The target is a DUF6985 domain-containing protein from Enterocloster clostridioformis, possibly just one domain of it. The site is a helical face, flanked by a strand and loops.

Target sequence: MNSNEIEDMSITIKMFGRQYTISLIFRLRENAGSACITPEMVAAAKKFSENINVKIAEATTAIRHFYETEVKDRAEDGFCEYSKLCTSADLCKVVKPSRIYIDDVNDGNTSEVFLGFIFECSWNKDGFAIRYDSDGNIVGVGTAAIME

Starting binder, a 93-residue minibinder: SFKLSEDEIKKSLKLIKAEFADTEAELKKYLAQGETAEDIEDIAEEMANVLNVLIKQAEDLGNKKLADLAQEELEIVAEKLAYIRREIKKANQ

The binder approaches with its N-terminal loop and first two helices. All structures here are computer models, and the binding outcomes are predicted from them, not measured. Each step edits the baseline, meaning the best design so far.

## Step 1: E8H, L15V, E19Y

With E8H, L15V and E19Y, predicted binding comes out far weaker than for the baseline. In helix 1, the original residues rest against target H65, E68 and T87, respectively. The variant has no reliable docked arrangement, so I can't trace its contacts or single out an edit.

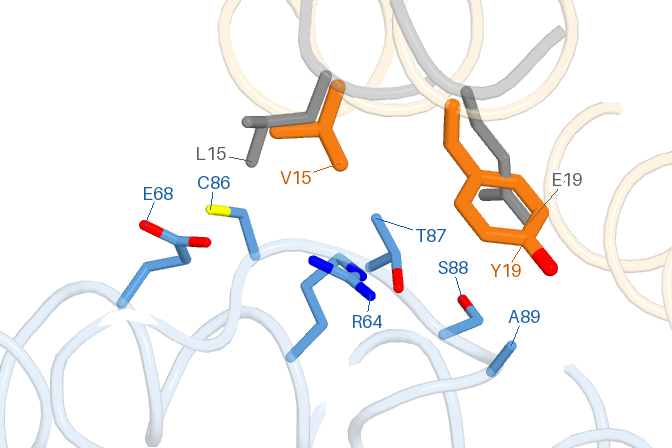
L15V and E19Y near target R64, E68 and T87, with old side chains gray, new ones orange and target residues blue. Throughout, dashed lines are the polar contacts of just the one model drawn; the text counts only contacts that most of the models share.

## Step 2: L4A, E46G

The modelled effect of L4A and E46G on binding is strongly detrimental. Binder loop residue L4 lies against target H65, while E46 in helix 2 touches target T60 and hydrogen-bonds to S88 and the F16 backbone. No convincing complex emerges. Both edits strip away side-chain atoms, and glycine may also loosen the helix.

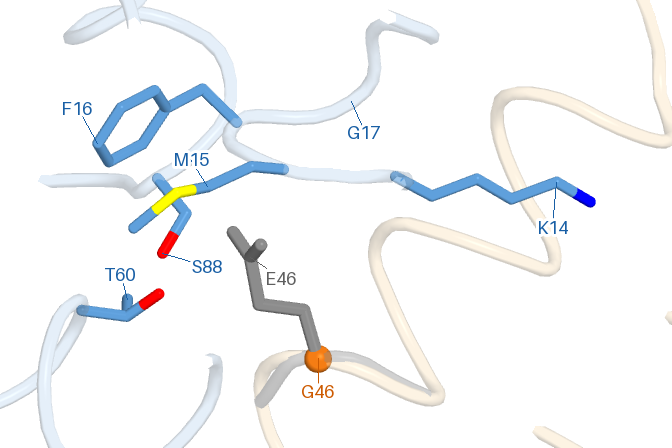
E46G, overlaid on the baseline pose, near target F16, G17, T60 and S88.

## Step 3: E19N, Y30R

Computed against the baseline, E19N with Y30R is negative for binding. Both sit in helix 1, where E19 meets target T87 and Y30 grazes target A89. The pair removes an acid and adds a base, but the variant's placement is too uncertain to show which matters.

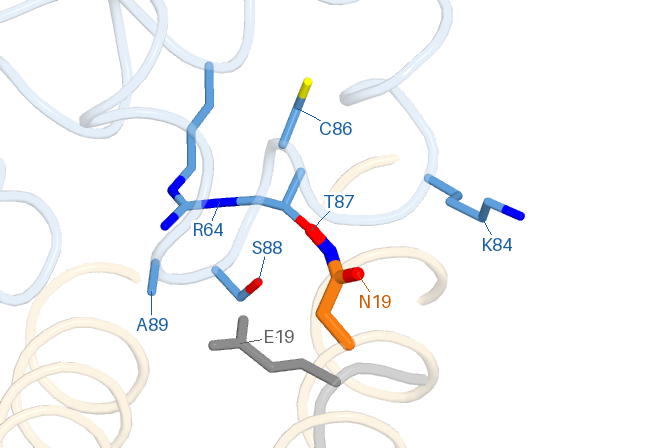
E19N near target R64, T87 and S88.

## Step 4: L15E, M47L

The L15E, M47L variant behaves as a much improved binder in the prediction and becomes the baseline. Position 15 still contacts target E68, now putting like charges together. In helix 2, M47 has no consistent target contact, while L47 just brushes target R64 and S88.

Elsewhere, binder E19 gains a hydrogen bond to the target's S88 backbone, and binder E46 switches a hydrogen bond from target S88 to T60. The binder may be seating better, but the edited residues' own contacts don't explain the gain, and neither edit can take sole credit.

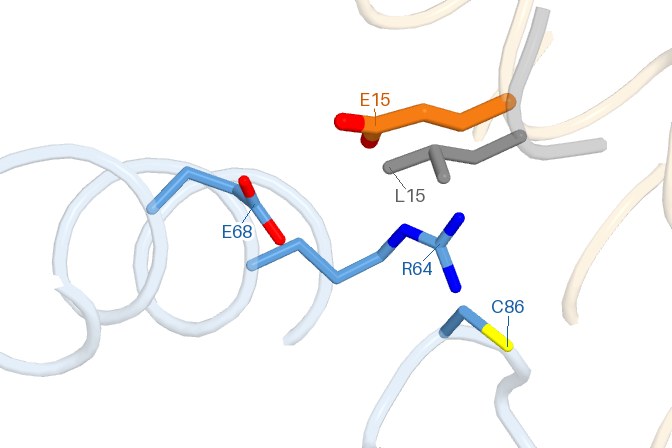
L15E near target R64, E68 and C86.

## Step 5: E8R, I16V, E19I

The way I see it, E8R, I16V and E19I together are a large predicted loss for binding. In the baseline, binder E8 leans on target H65, and I16 skims target R64. Binder E19 now forms a salt bridge with R64, besides contacting T87 and S88. The variant doesn't dock convincingly. Isoleucine cannot keep that bridge, though the other edits may contribute.

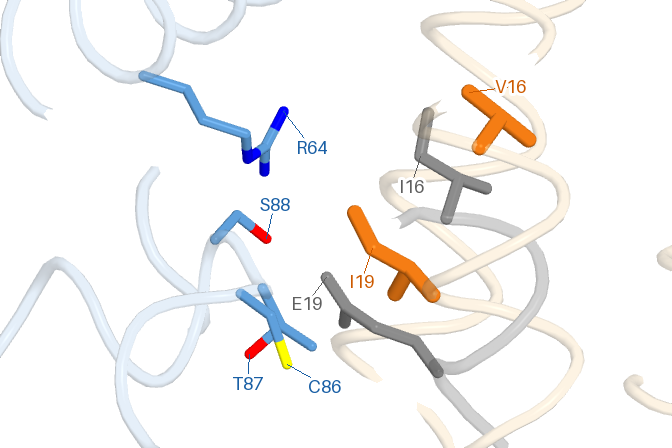
E19I and I16V near target R64, T87 and S88.

## Step 6: K11R, N49Y

With K11R and N49Y, modelled binding comes out much weaker than for the baseline. K11 in helix 1 pairs with target E68, and N49 in helix 2 sits at the edge of target A57. Arginine keeps the charge but changes its geometry, while tyrosine adds considerable bulk. With no dependable pose, either could be responsible.

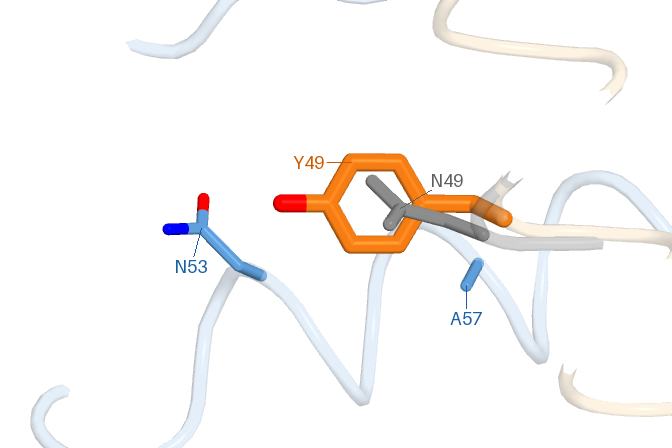
N49Y, overlaid on the baseline pose, near target N53 and A57.

## Step 7: V53I

The predicted effect of V53I on binding is detrimental. This helix 2 position touches target A57, E58 and T61 both before and after. Farther away, binder Y30 loses target T87 and A89, and binder E35 loses its salt bridge to target R18. My inference is that the extra carbon nudges the helix without finding a new partner.

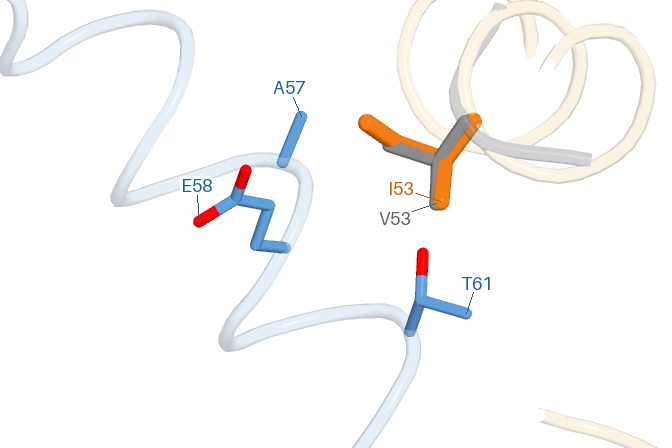
V53I near target A57, E58 and T61.

## Step 8: V53F, L54S

Computed against the baseline, V53F with L54S is sharply negative for binding, and the model cannot settle on a complex. Phenylalanine replaces the valine nestled against target A57, E58 and T61, while serine replaces a leucine that only grazes T61. Crowding would fit the V53I result, but losing the leucine could also weaken the binder's own packing.

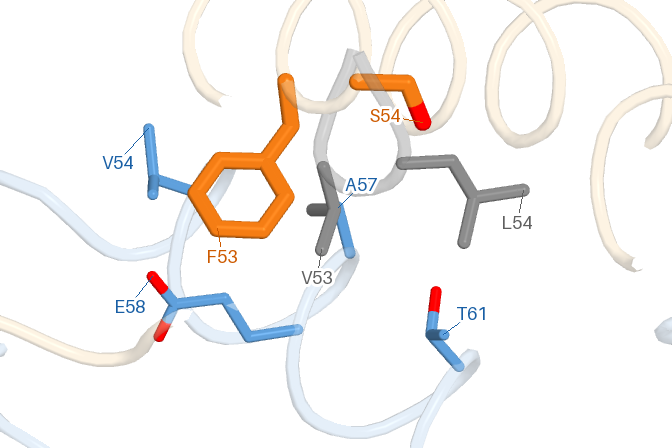
V53F and L54S near target V54, A57, E58 and T61.

## Step 9: E19I

Variant E19I behaves as a severely compromised binder in the model. A branched hydrocarbon can supply neither the salt bridge to target R64 nor the hydrogen bond to the S88 backbone, and no trustworthy pose remains. This edit alone is therefore enough to produce a drop like that in step 5.

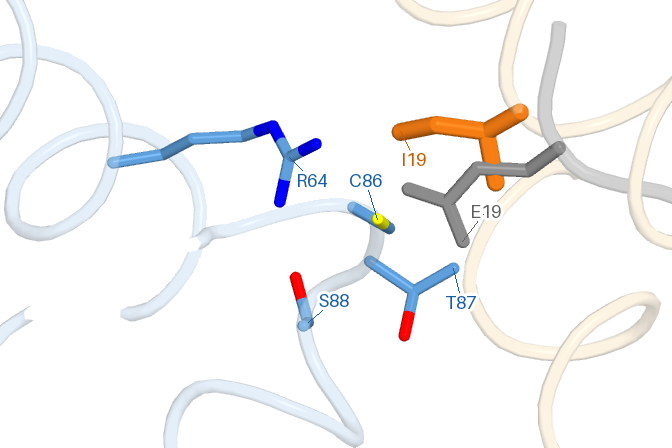
E19I near target R64, T87 and S88.

## Step 10: E19T, D39T

I read E19T with D39T as a major predicted loss for binding. Binder T19 keeps target T87 but loses R64 and S88. In helix 2, D39 lies against target G17 and bridges to R18, whereas T39 hardly reaches G17. Binder E15 picks up a salt bridge to R64, among other rearrangements, but that apparently cannot offset removing both acids from their arginine partners.

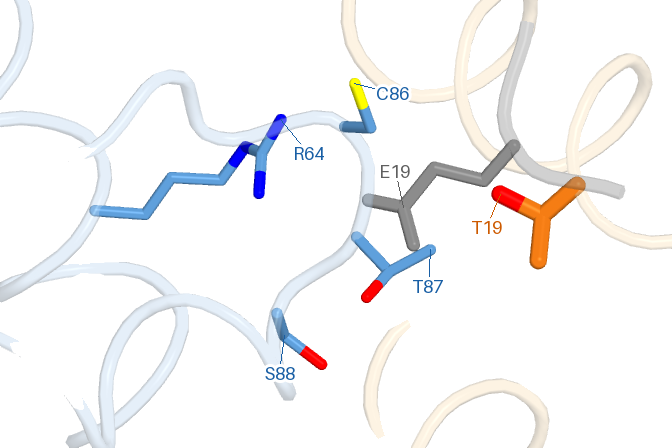
E19T near target R64, T87 and S88.

## Step 11: V50L

With V50L, predicted binding comes out stronger, and the edit joins the baseline. Valine at this helix 2 position touches only target T60, while leucine also reaches A57 and R64. The longer nonpolar side chain probably fills spare room along the target helix.

Binder E8 also gains a hydrogen bond to target H65, and binder E46 to the G17 backbone. The variant comes out ahead despite some lost contacts, including binder Y30's hydrogen bond to target T87.

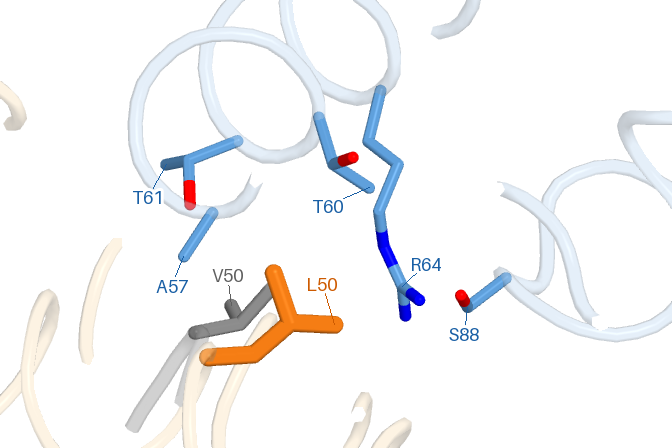
V50L near target A57, T60, T61 and R64.

## Step 12: F2L

The computed effect of F2L on binding is heavily detrimental. From the binder's N-terminal loop, phenylalanine covers target T61, A62, H65 and I138. Leucine retains T61 and A62 and adds E58, but lets go of H65 and I138. This patch seems to need the breadth of a ring as well as hydrophobicity.

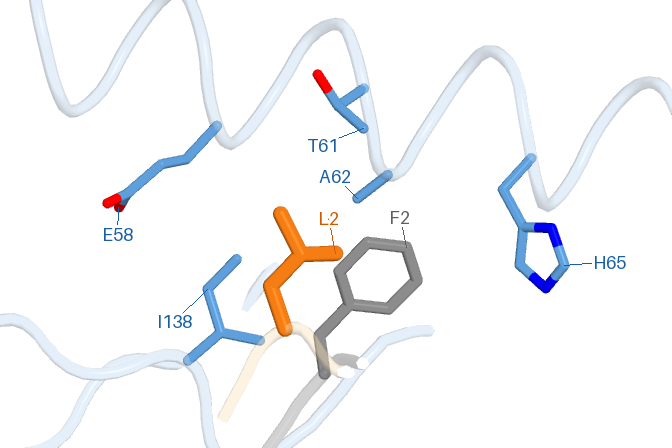
F2L near target T61, A62, H65 and I138.

## Step 13: L4P, E46T, N49D

Computed against the baseline, the combination of L4P, E46T and N49D is strongly negative for binding. Originally, binder L4 contacts target H65, E46 hydrogen-bonds to target S88 and the F16 and G17 backbone, and N49 makes only glancing contact. The variant has no credible placement. Threonine is probably too short to replace glutamate, but as in step 2, positions 4 and 46 change together.

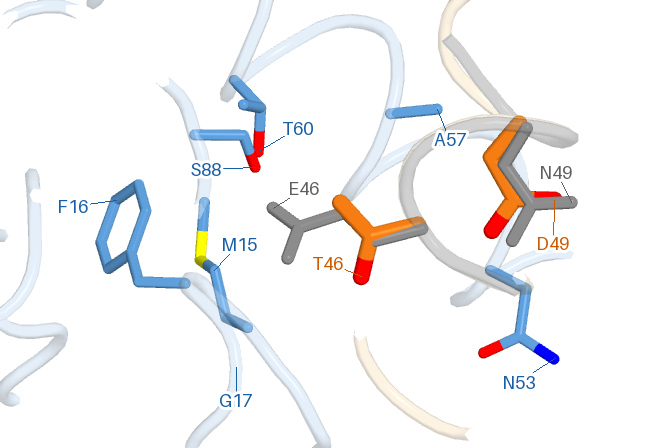
E46T and N49D, overlaid on the baseline pose, near target F16, G17, A57 and S88.

## Step 14: F2V, E19R

The F2V, E19R variant is predicted to behave as a badly compromised binder. Binder V2 keeps target A62 and H65 but loses T61 and I138. Binder R19 gives up target R64, T87 and S88, and only brushes A89, as might be expected from charge repulsion by R64. Both edits plausibly hurt, despite a new hydrogen bond from binder S12 to R64.

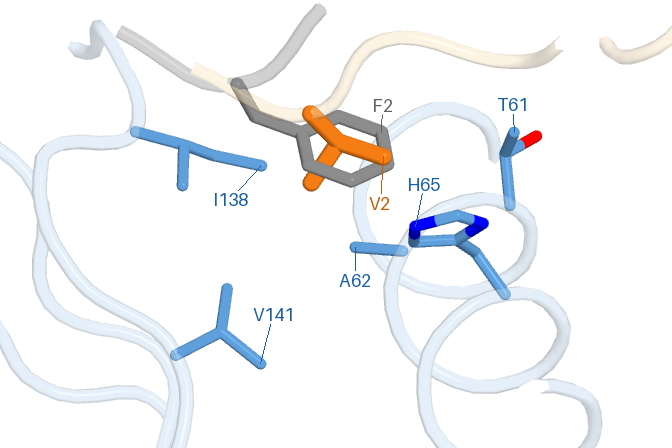
F2V near target T61, A62, H65 and I138.

## Step 15: E6A, K17R, Q33A

As I see it, E6A, K17R and Q33A together are a predicted gain for binding, and they carry forward. None of these helix 1 positions holds a stable target contact before or after, so the interface offers no explanation. Alanine's preference for helices might help, but that is a guess.

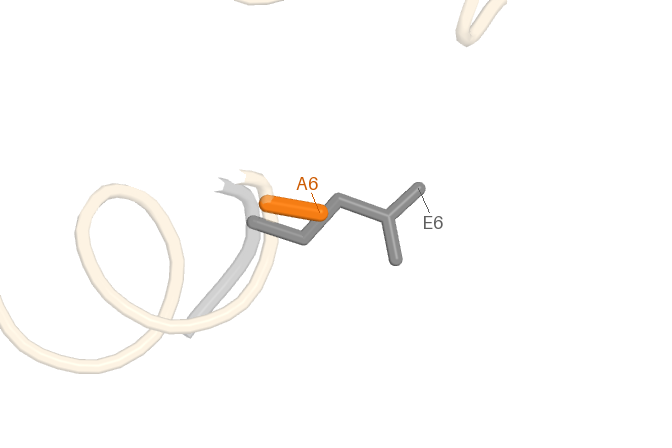
E6A, with no target residue close enough to draw.

## Step 16: E19Q

With E19Q, modelled binding comes out far weaker than for the baseline. Glutamine still touches target T87, but the salt bridge to R64 disappears. The binder shifts, separating its K11 from target E68 and its L50 from R64. Since glutamine is nearly the same size as glutamate, the missing charge is the likely cause.

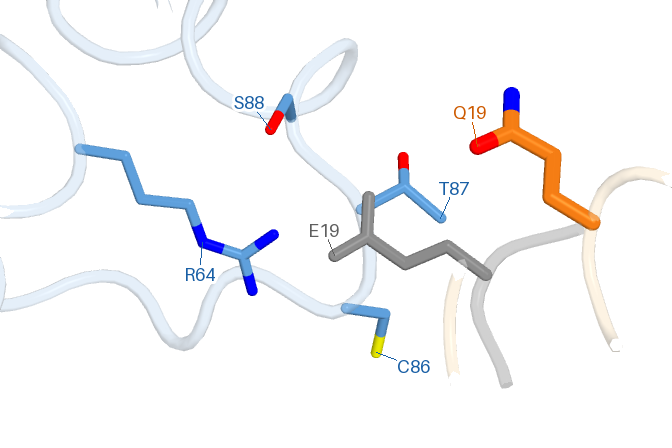
E19Q near target R64, T87 and S88.

## What the predictions favor

The best design comes from step 15 and carries E6A, L15E, K17R, Q33A, M47L and V50L. It is predicted to bind far better than the start, with a confidently modelled interface.

Final sequence: SFKLSADEIKKSLKEIRAEFADTEAELKKYLAAGETAEDIEDIAEELANLLNVLIKQAEDLGNKKLADLAQEELEIVAEKLAYIRREIKKANQ

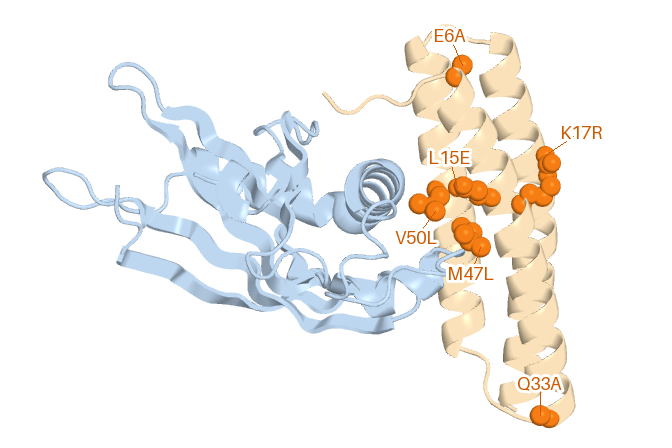
The final complex, with the target pale blue, the binder pale orange and side chains that differ from the start as orange spheres.

Along the target helix, the predictions favor well-sized nonpolar side chains: binder F2 spanning target T61, A62, H65 and I138, L50 reaching A57, T60 and R64, and a compact V53 against A57, E58 and T61.

The clearest polar preference is for glutamate at binder position 19, facing target R64. Binder E46 hydrogen-bonds to target S88 and the F16 and G17 backbone, K11 pairs with target E68, and L4 and E8 meet target H65. These look worth keeping, though none was edited alone. Binder D42 and I43, against target K14 and G17, remain untested. Keep E15 and L47 together, since their contributions are unresolved.

On these predictions, avoid shrinking the ring at binder position 2, enlarging position 53, or neutralizing or reversing the charge at position 19.